User: Which surface of this AlpA family phage regulatory protein from Phyllobacteriaceae does the nanobody cover?

Target: MSVRFPVDPRMIPPQKVARRLGVSVATFREKLPALLADGFPKPDSILGNFCLQAVDRWIDQKAGLLPEDDPVSAQAAMLRSVRERAWAK

Starting nanobody: EVQLVESGGGLVQPGGSLRLSCAASGFTFSGYAMSWVRQAPGKGLEWVSYISGSRGTINYADSVKGRFTISRDNSKNTLYLQMNSLRAEDTASYYCARFDSRSMGLDVWGQGTLVTVSS

Co-folded model of the target and the binder:
Amino acid sequence: MSVRFPVDPRMIPPQKVARRLGVSVATFREKLPALLADGFPKPDSILGNFCLQAVDRWIDQKAGLLPEDDPVSAQAAMLRSVRERAWAK
Amino acid sequence: EVQLVESGGGLVQPGGSLRLSCAASGFTFSGYAMSWVRQAPGKGLEWVSYISGSRGTINYADSVKGRFTISRDNSKNTLYLQMNSLRAEDTASYYCARFDSRSMGLDVWGQGTLVTVSS
């Protein structure tokens, strides 16, 4: 069994989400209501898959790794963004 | 569709107070840092304050420190700006904006709410 060419999926099934979080799929399913209450991304309503980018962002947020968790970097980025918008208007 | 809608602006006397609100929809509000930016009549945009998602990091421009307080209620998808000890130079349209850490910029903006500080 093989994939004819590699595909880097952007939507992943619950089994891969559980692996990304370091837990069993059974634990992930059990904890999912609490995770959703804590801002974990919702699965799509048709396929039941999760956006990998959104899962990784939630992980980074919980770990304090987002750029906005560094006040110097965040303020610099926001000042730059304000200058760029004012110019474009 | 991502939307930010500001409210709470109006006419207030110097020394007065107002609280601005920004209702967010169409995205996971708690996952984004949010900012207030203002534009005085005939002037450019001035960054006012930001607050990180659920981590509670908060900063203010020097011009508003000690007078303004940014806060958020993630259960209501609402960002707030409490403005105390208002001055004539605080007269501006106030915009709520979402920070996107992937693009490192403010990617979604509201239409603004006008605050006029005058006798």

Advisor: The site spans helical patches around the target's Asp38 and Trp58, a loop from Leu66 to Asp69, and the following helix. Numbering is sequential along each chain, rather than by an antibody scheme. All structures and outcomes here are computed, and none is confirmed by experiment.

User: What happens when the nanobody has phenylalanine in place of Tyr32, valine in place of Ala33 and glycine in place of Ser101?

Advisor: It underperforms in silico, so the starting nanobody remains the working design. Neither has a reliable docked position, leaving no contacts to explain the difference.

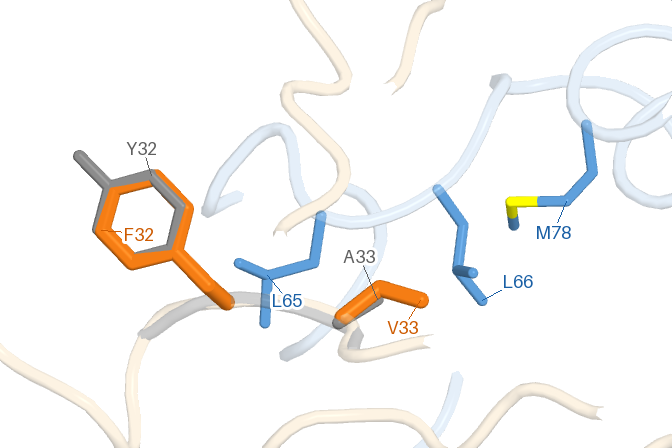
Changes at 32 and 33 with target Leu66 and Met78, old side chains gray, new ones orange and target residues blue. Each close-up shows one of several predicted models, with close polar atoms joined by dashes; some don't hold up in repeat predictions, and the text doesn't count them.

User: What about phenylalanine in place of Tyr50, phenylalanine in place of Ser101 and threonine in place of Gly105?

Advisor: This design also underperforms in silico. It enlarges two CDR3 residues and removes a CDR2 hydroxyl, but its placement stays uncertain.

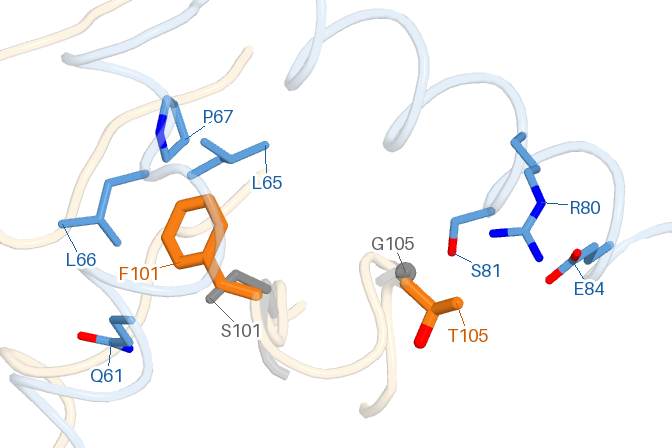
Phe101 and Thr105 with target Gln61, Leu66 and Ser81.

User: And histidine in place of Thr28, aspartate in place of Ser35 and tyrosine in place of Phe99?

Advisor: They are predicted to destabilize the complex. The added charge in CDR1 and hydroxyl in CDR3 yield no dependable contacts to interpret.

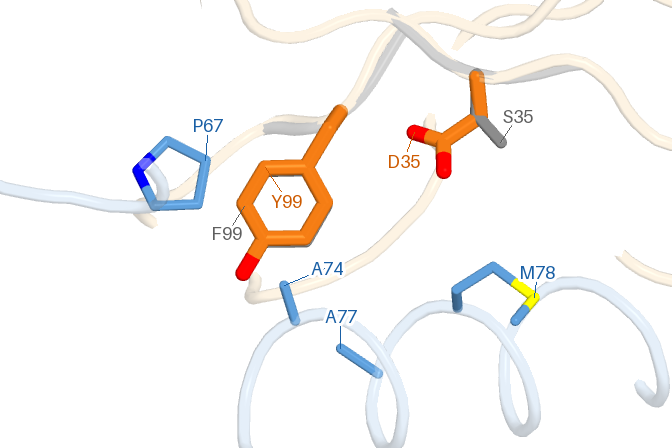
Tyr99 and Asp35 with target Ala74, Ala77 and Met78.

User: Tryptophan in place of Tyr50, isoleucine in place of Gly53 and tyrosine in place of Arg102?

Advisor: The design performs about equally in silico and is not kept. Extra hydrophobic surface in CDR2 and CDR3 leaves the docking unresolved.

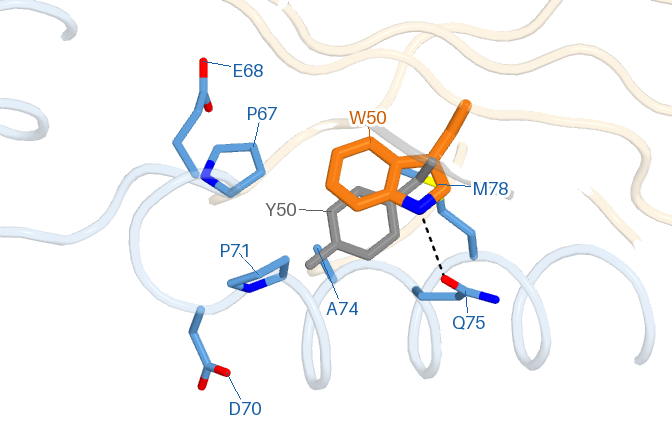
Trp50 with target Pro71, Gln75 and Met78.

User: How about leucine in place of Gly31, glycine in place of Ser52, asparagine in place of Thr57 and lysine in place of Leu106?

Advisor: That combination underperforms in silico. It alters all three CDRs without settling on the target, so the cause is unclear.

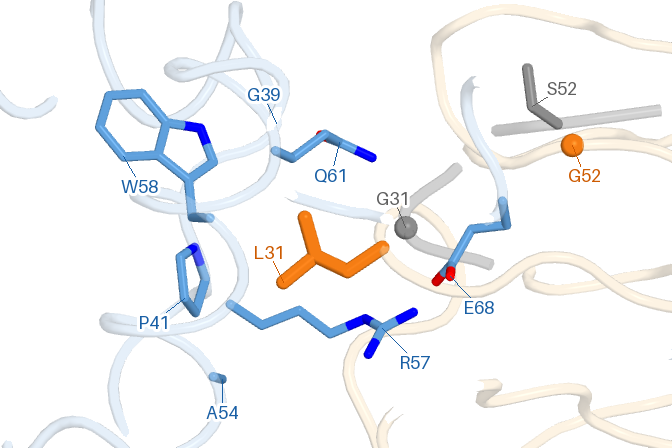
Leu31 and Gly52 with target Trp58, Gln61 and Glu68.

User: Threonine in place of Ala33, leucine in place of Gly53 and valine in place of Leu106?

Advisor: A destabilized complex is predicted. These branched side chains again give no trustworthy binding arrangement.

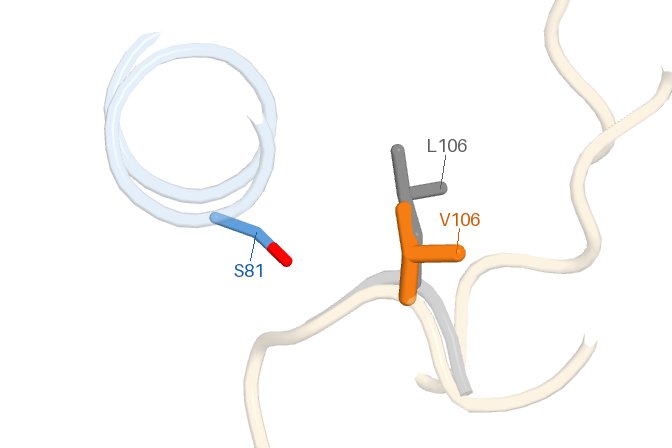
Val106 with target Ser81.

User: Glycine in place of Ser35, phenylalanine in place of Tyr50, histidine in place of Gly53 and asparagine in place of Ser101?

Advisor: This underperforms in silico, with the interface still undefined. The working design is still the starting nanobody.

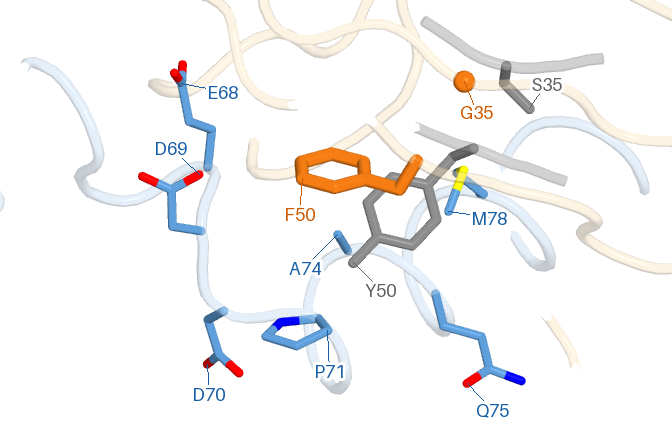
Phe50 and Gly35 with target Pro71, Ala74 and Met78.

User: What about threonine in place of Gly31, arginine in place of Gly53 and leucine in place of Arg102?

Advisor: These changes are predicted to stabilize the complex greatly, and this becomes the working design. A well-defined interface appears. In CDR1, Thr31 hydrogen-bonds to the target's Lys62 and, through its backbone, Gln61. In CDR2, Arg53 forms a salt bridge with the target's Glu68 and a hydrogen bond to the Leu66 backbone.

In CDR3, Leu102 rests against the target's Arg57, where the old arginine might have been repelled. Charge matching is a plausible explanation, although no change is isolated.

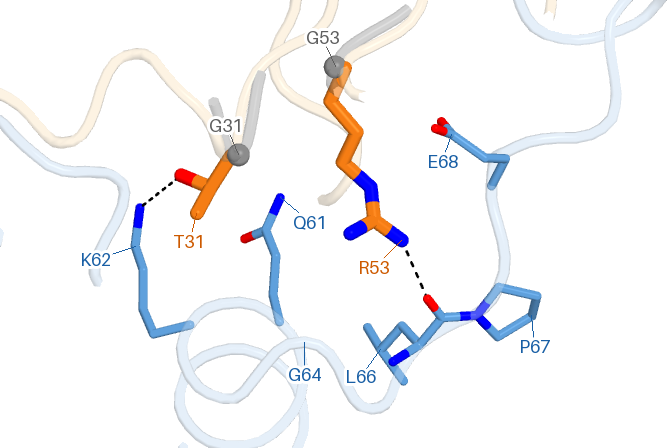
Arg53 and Thr31 with target Gln61, Lys62, Leu66 and Glu68.

User: From there, arginine in place of Ser35, asparagine in place of Arg98 and isoleucine in place of Phe99?

Advisor: The design underperforms badly in silico and loses its defined docking. Ser35 only grazes the target's Met78, but Arg98 hydrogen-bonds to the target's Ala37 backbone, and Phe99 covers its Ala74, Ala77 and Met78. The replacements may lack the reach and flat ring those contacts need.

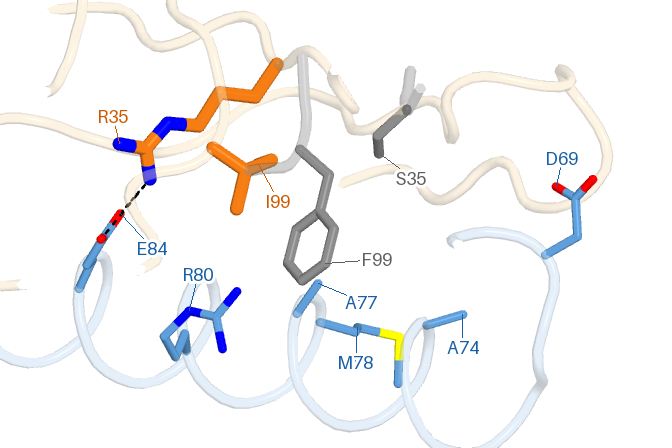
Ile99 and Arg35 with target Ala74, Ala77 and Met78.

User: Methionine in place of Thr31, tryptophan in place of Phe99, phenylalanine in place of Leu102 and isoleucine in place of Leu106?

Advisor: They are predicted to destabilize the complex severely, and no reliable interface remains. Methionine lacks Thr31's hydroxyl, while the larger rings may fit poorly. Leu106 in the working design lies against the target's Met78 and Ser81, a fit isoleucine's branching could disturb.

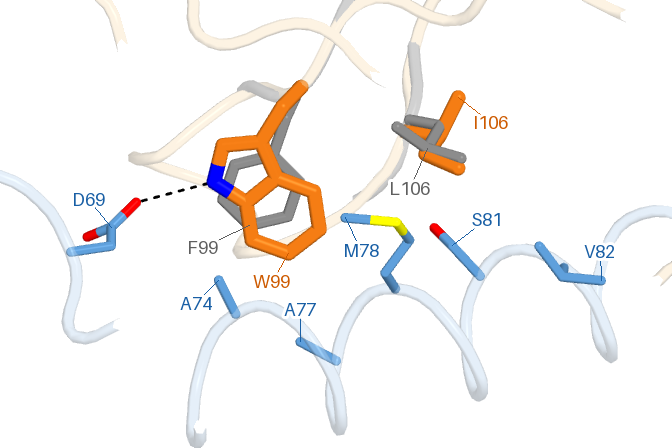
Trp99 and Ile106 with target Ala77, Met78 and Ser81.

User: Asparagine in place of Ser35, serine in place of Thr57, aspartate in place of Asn59 and methionine in place of Phe99?

Advisor: Again the design heavily underperforms in silico. Its placement becomes uncertain, and with it Thr57's packing on the target's Pro71 and Asn59's hydrogen bond to the target's Gln75. Losing the Phe99 ring may contribute, though that change never comes alone.

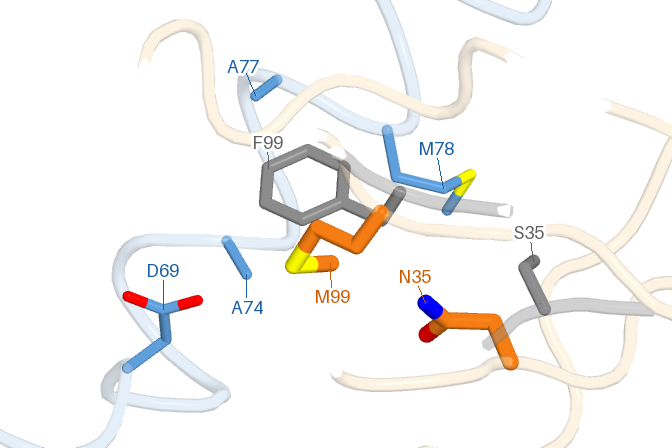
Met99 and Asn35 with target Ala74, Ala77 and Met78.

User: Tyrosine in place of Asn59, tyrosine in place of Leu102 and lysine in place of Leu106?

Advisor: The prediction is a strongly destabilized complex, with the nanobody shifted. Tyr102 reaches the target's Leu66 as well as Arg57, but Tyr59 gives up the Gln75 hydrogen bond and merely brushes Pro71. Lys106 keeps no lasting contact, suggesting that charge suits the target's Met78 patch poorly.

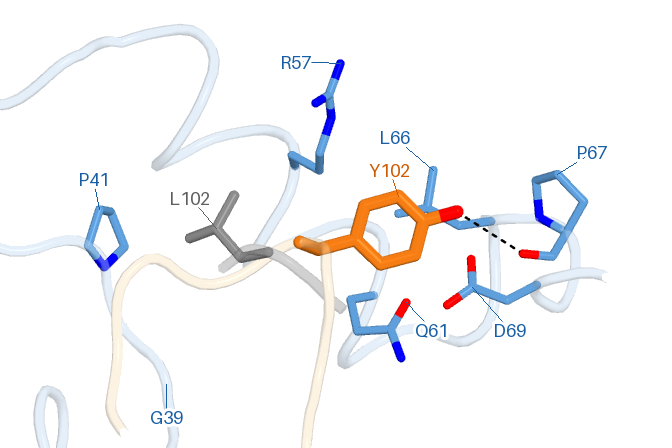
Tyr102 with target Arg57, Gln61 and Leu66.

User: Phenylalanine in place of Tyr32, arginine in place of Thr57 and asparagine in place of Asp100?

Advisor: This outperforms in silico and becomes the working design. Phe32 trades tyrosine's hydrogen bonds to the target's Asp38 and Gly39 for packing on Asp38. The nanobody's Arg57 retains the contact with the target's Pro71 and reaches the Asp69 backbone.

Asn100 only skims the target's Gly39, but removing a negative charge may help near this acidic surface. The nanobody's Ser101 also switches its hydrogen bond from the target's Asp69 to Gln61.

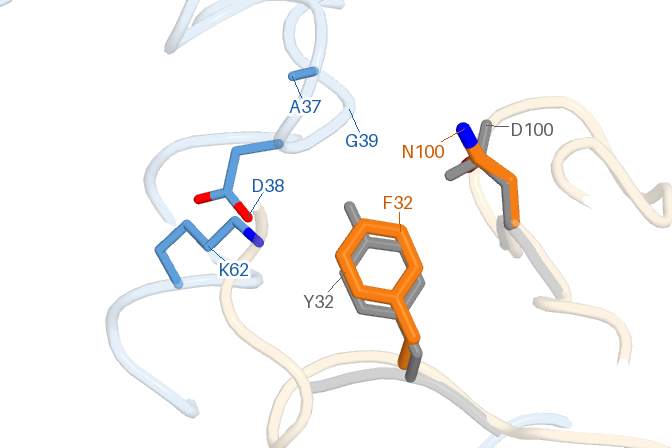
Phe32 and Asn100 with target Asp38 and Gly39.

User: Asparagine in place of Tyr50, lysine in place of Arg57 and isoleucine in place of Leu102?

Advisor: The design underperforms in silico and is set aside. Lys57 preserves arginine's contacts, and Ile102 adds the target's Ala54 to Arg57 and Trp58. However, the smaller Asn50 loses the target's Ala74, while the nanobody's Asn59 and Met104 let go of Gln75 and Ser73. Those losses along the helix may outweigh the gains.

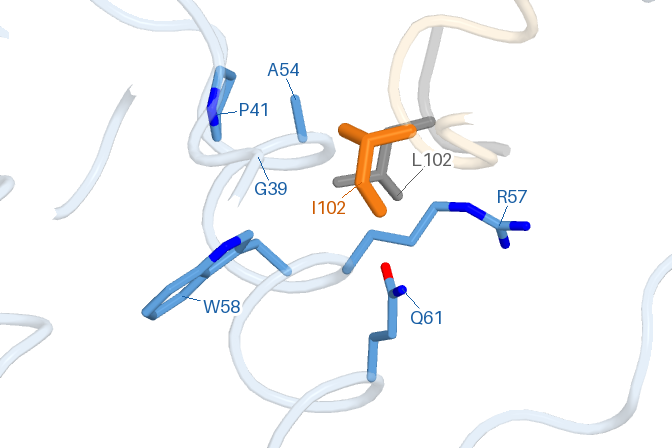
Ile102 with target Ala54, Arg57 and Trp58.

User: Threonine in place of Ser52, threonine in place of Ile58, valine in place of Ser103 and alanine in place of Gly105?

Advisor: Together they are predicted to stabilize the complex, giving a new working design. Thr52 packs against the target's Glu68, which serine hardly reaches, perhaps through its extra methyl. The nanobody's Arg53 gains a backbone hydrogen bond to Glu68, while its Arg57 loses the one to Asp69. Positions 58 and 103 make no stable target contact and Ala105 scarcely meets the target's Ser81, so their roles are unexplained.

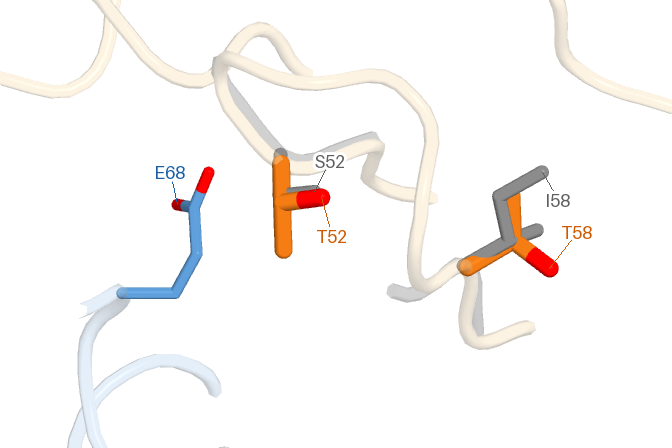
Thr52 and Thr58 with target Glu68.

User: Leucine in place of Gly26, histidine in place of Thr28 and methionine in place of Arg98?

Advisor: This design underperforms sharply in silico, with no dependable docking. Gly26 is peripheral, but Thr28 hydrogen-bonds to the target's Asp38 through both side chain and backbone. Histidine may not reproduce that geometry, and methionine cannot donate Arg98's hydrogen bond to the target's Ala37.

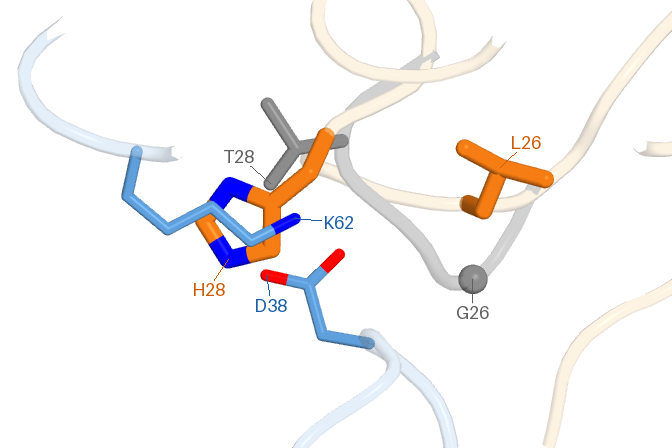
His28 and Leu26 with target Asp38 and Lys62.

User: Leucine in place of Phe32, threonine in place of Ser101 and valine in place of Leu106?

Advisor: They are predicted to destabilize the complex markedly. Val106 keeps leucine's contacts, and Thr101 adds the target's Asp69 to its Gln61 bond. Yet Leu32 only brushes the target's Asp38, and the nanobody's Trp47 and Arg53 lose packing on Leu79 and Glu68. A looser fit is plausible, but the contacts hardly explain so large a drop.

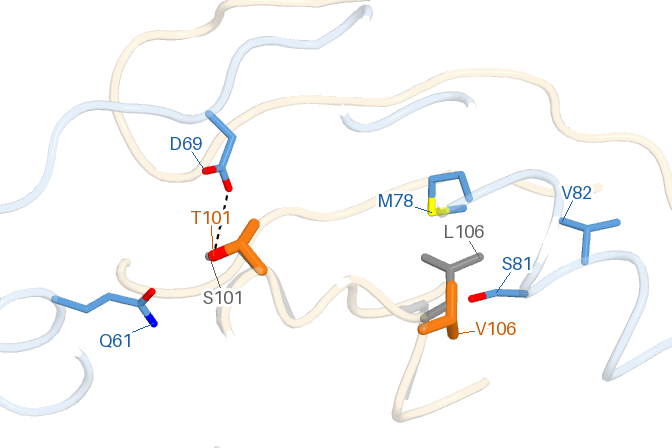
Val106 and Thr101 with target Gln61, Asp69, Met78 and Ser81.

User: Which design is best overall, and what does this target want?

Advisor: It is the working design carrying Thr31, Phe32, Thr52, Arg53, Arg57, Thr58, Asn100, Leu102, Val103 and Ala105, which far outperforms the start in silico.

Final nanobody: EVQLVESGGGLVQPGGSLRLSCAASGFTFSTFAMSWVRQAPGKGLEWVSYITRSRGRTNYADSVKGRFTISRDNSKNTLYLQMNSLRAEDTASYYCARFNSLVMALDVWGQGTLVTVSS

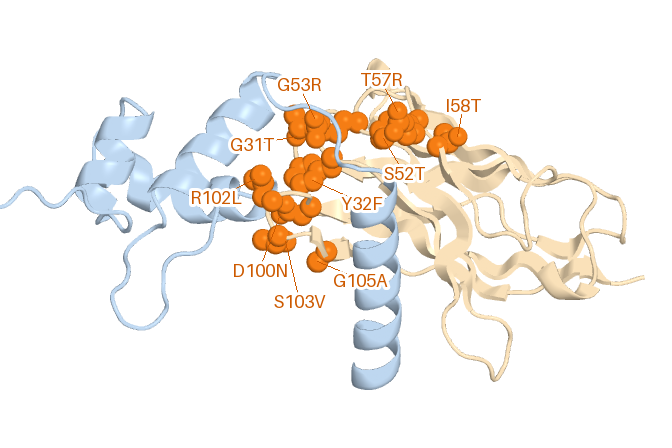
The whole complex, with the target pale blue, the nanobody pale orange and the changed side chains as orange spheres.

The predictions favor Arg53 and the small hydroxyl residues Thr52 and Ser54 against the target's Glu68. They favor threonines at 28 and 31 for the target's Asp38 and Lys62, a ring at 32 against Asp38, and leucine at 102 against its Arg57 and Trp58. The nanobody's Arg98, Ser101 and Asn59 supply hydrogen bonds to the target's Ala37, Gln61 and Gln75.

The target's helix from Ser73 to Ala86 is predicted to prefer hydrophobic partners: Tyr50, Phe99, Met104 and Leu106, with framework Val37, Leu45, Trp47 and Trp109. With the caution that changes come in groups, the predictions argue against replacing Phe99 or Arg98, putting a large ring at 102, or introducing charge or branching next to the backbone at 106.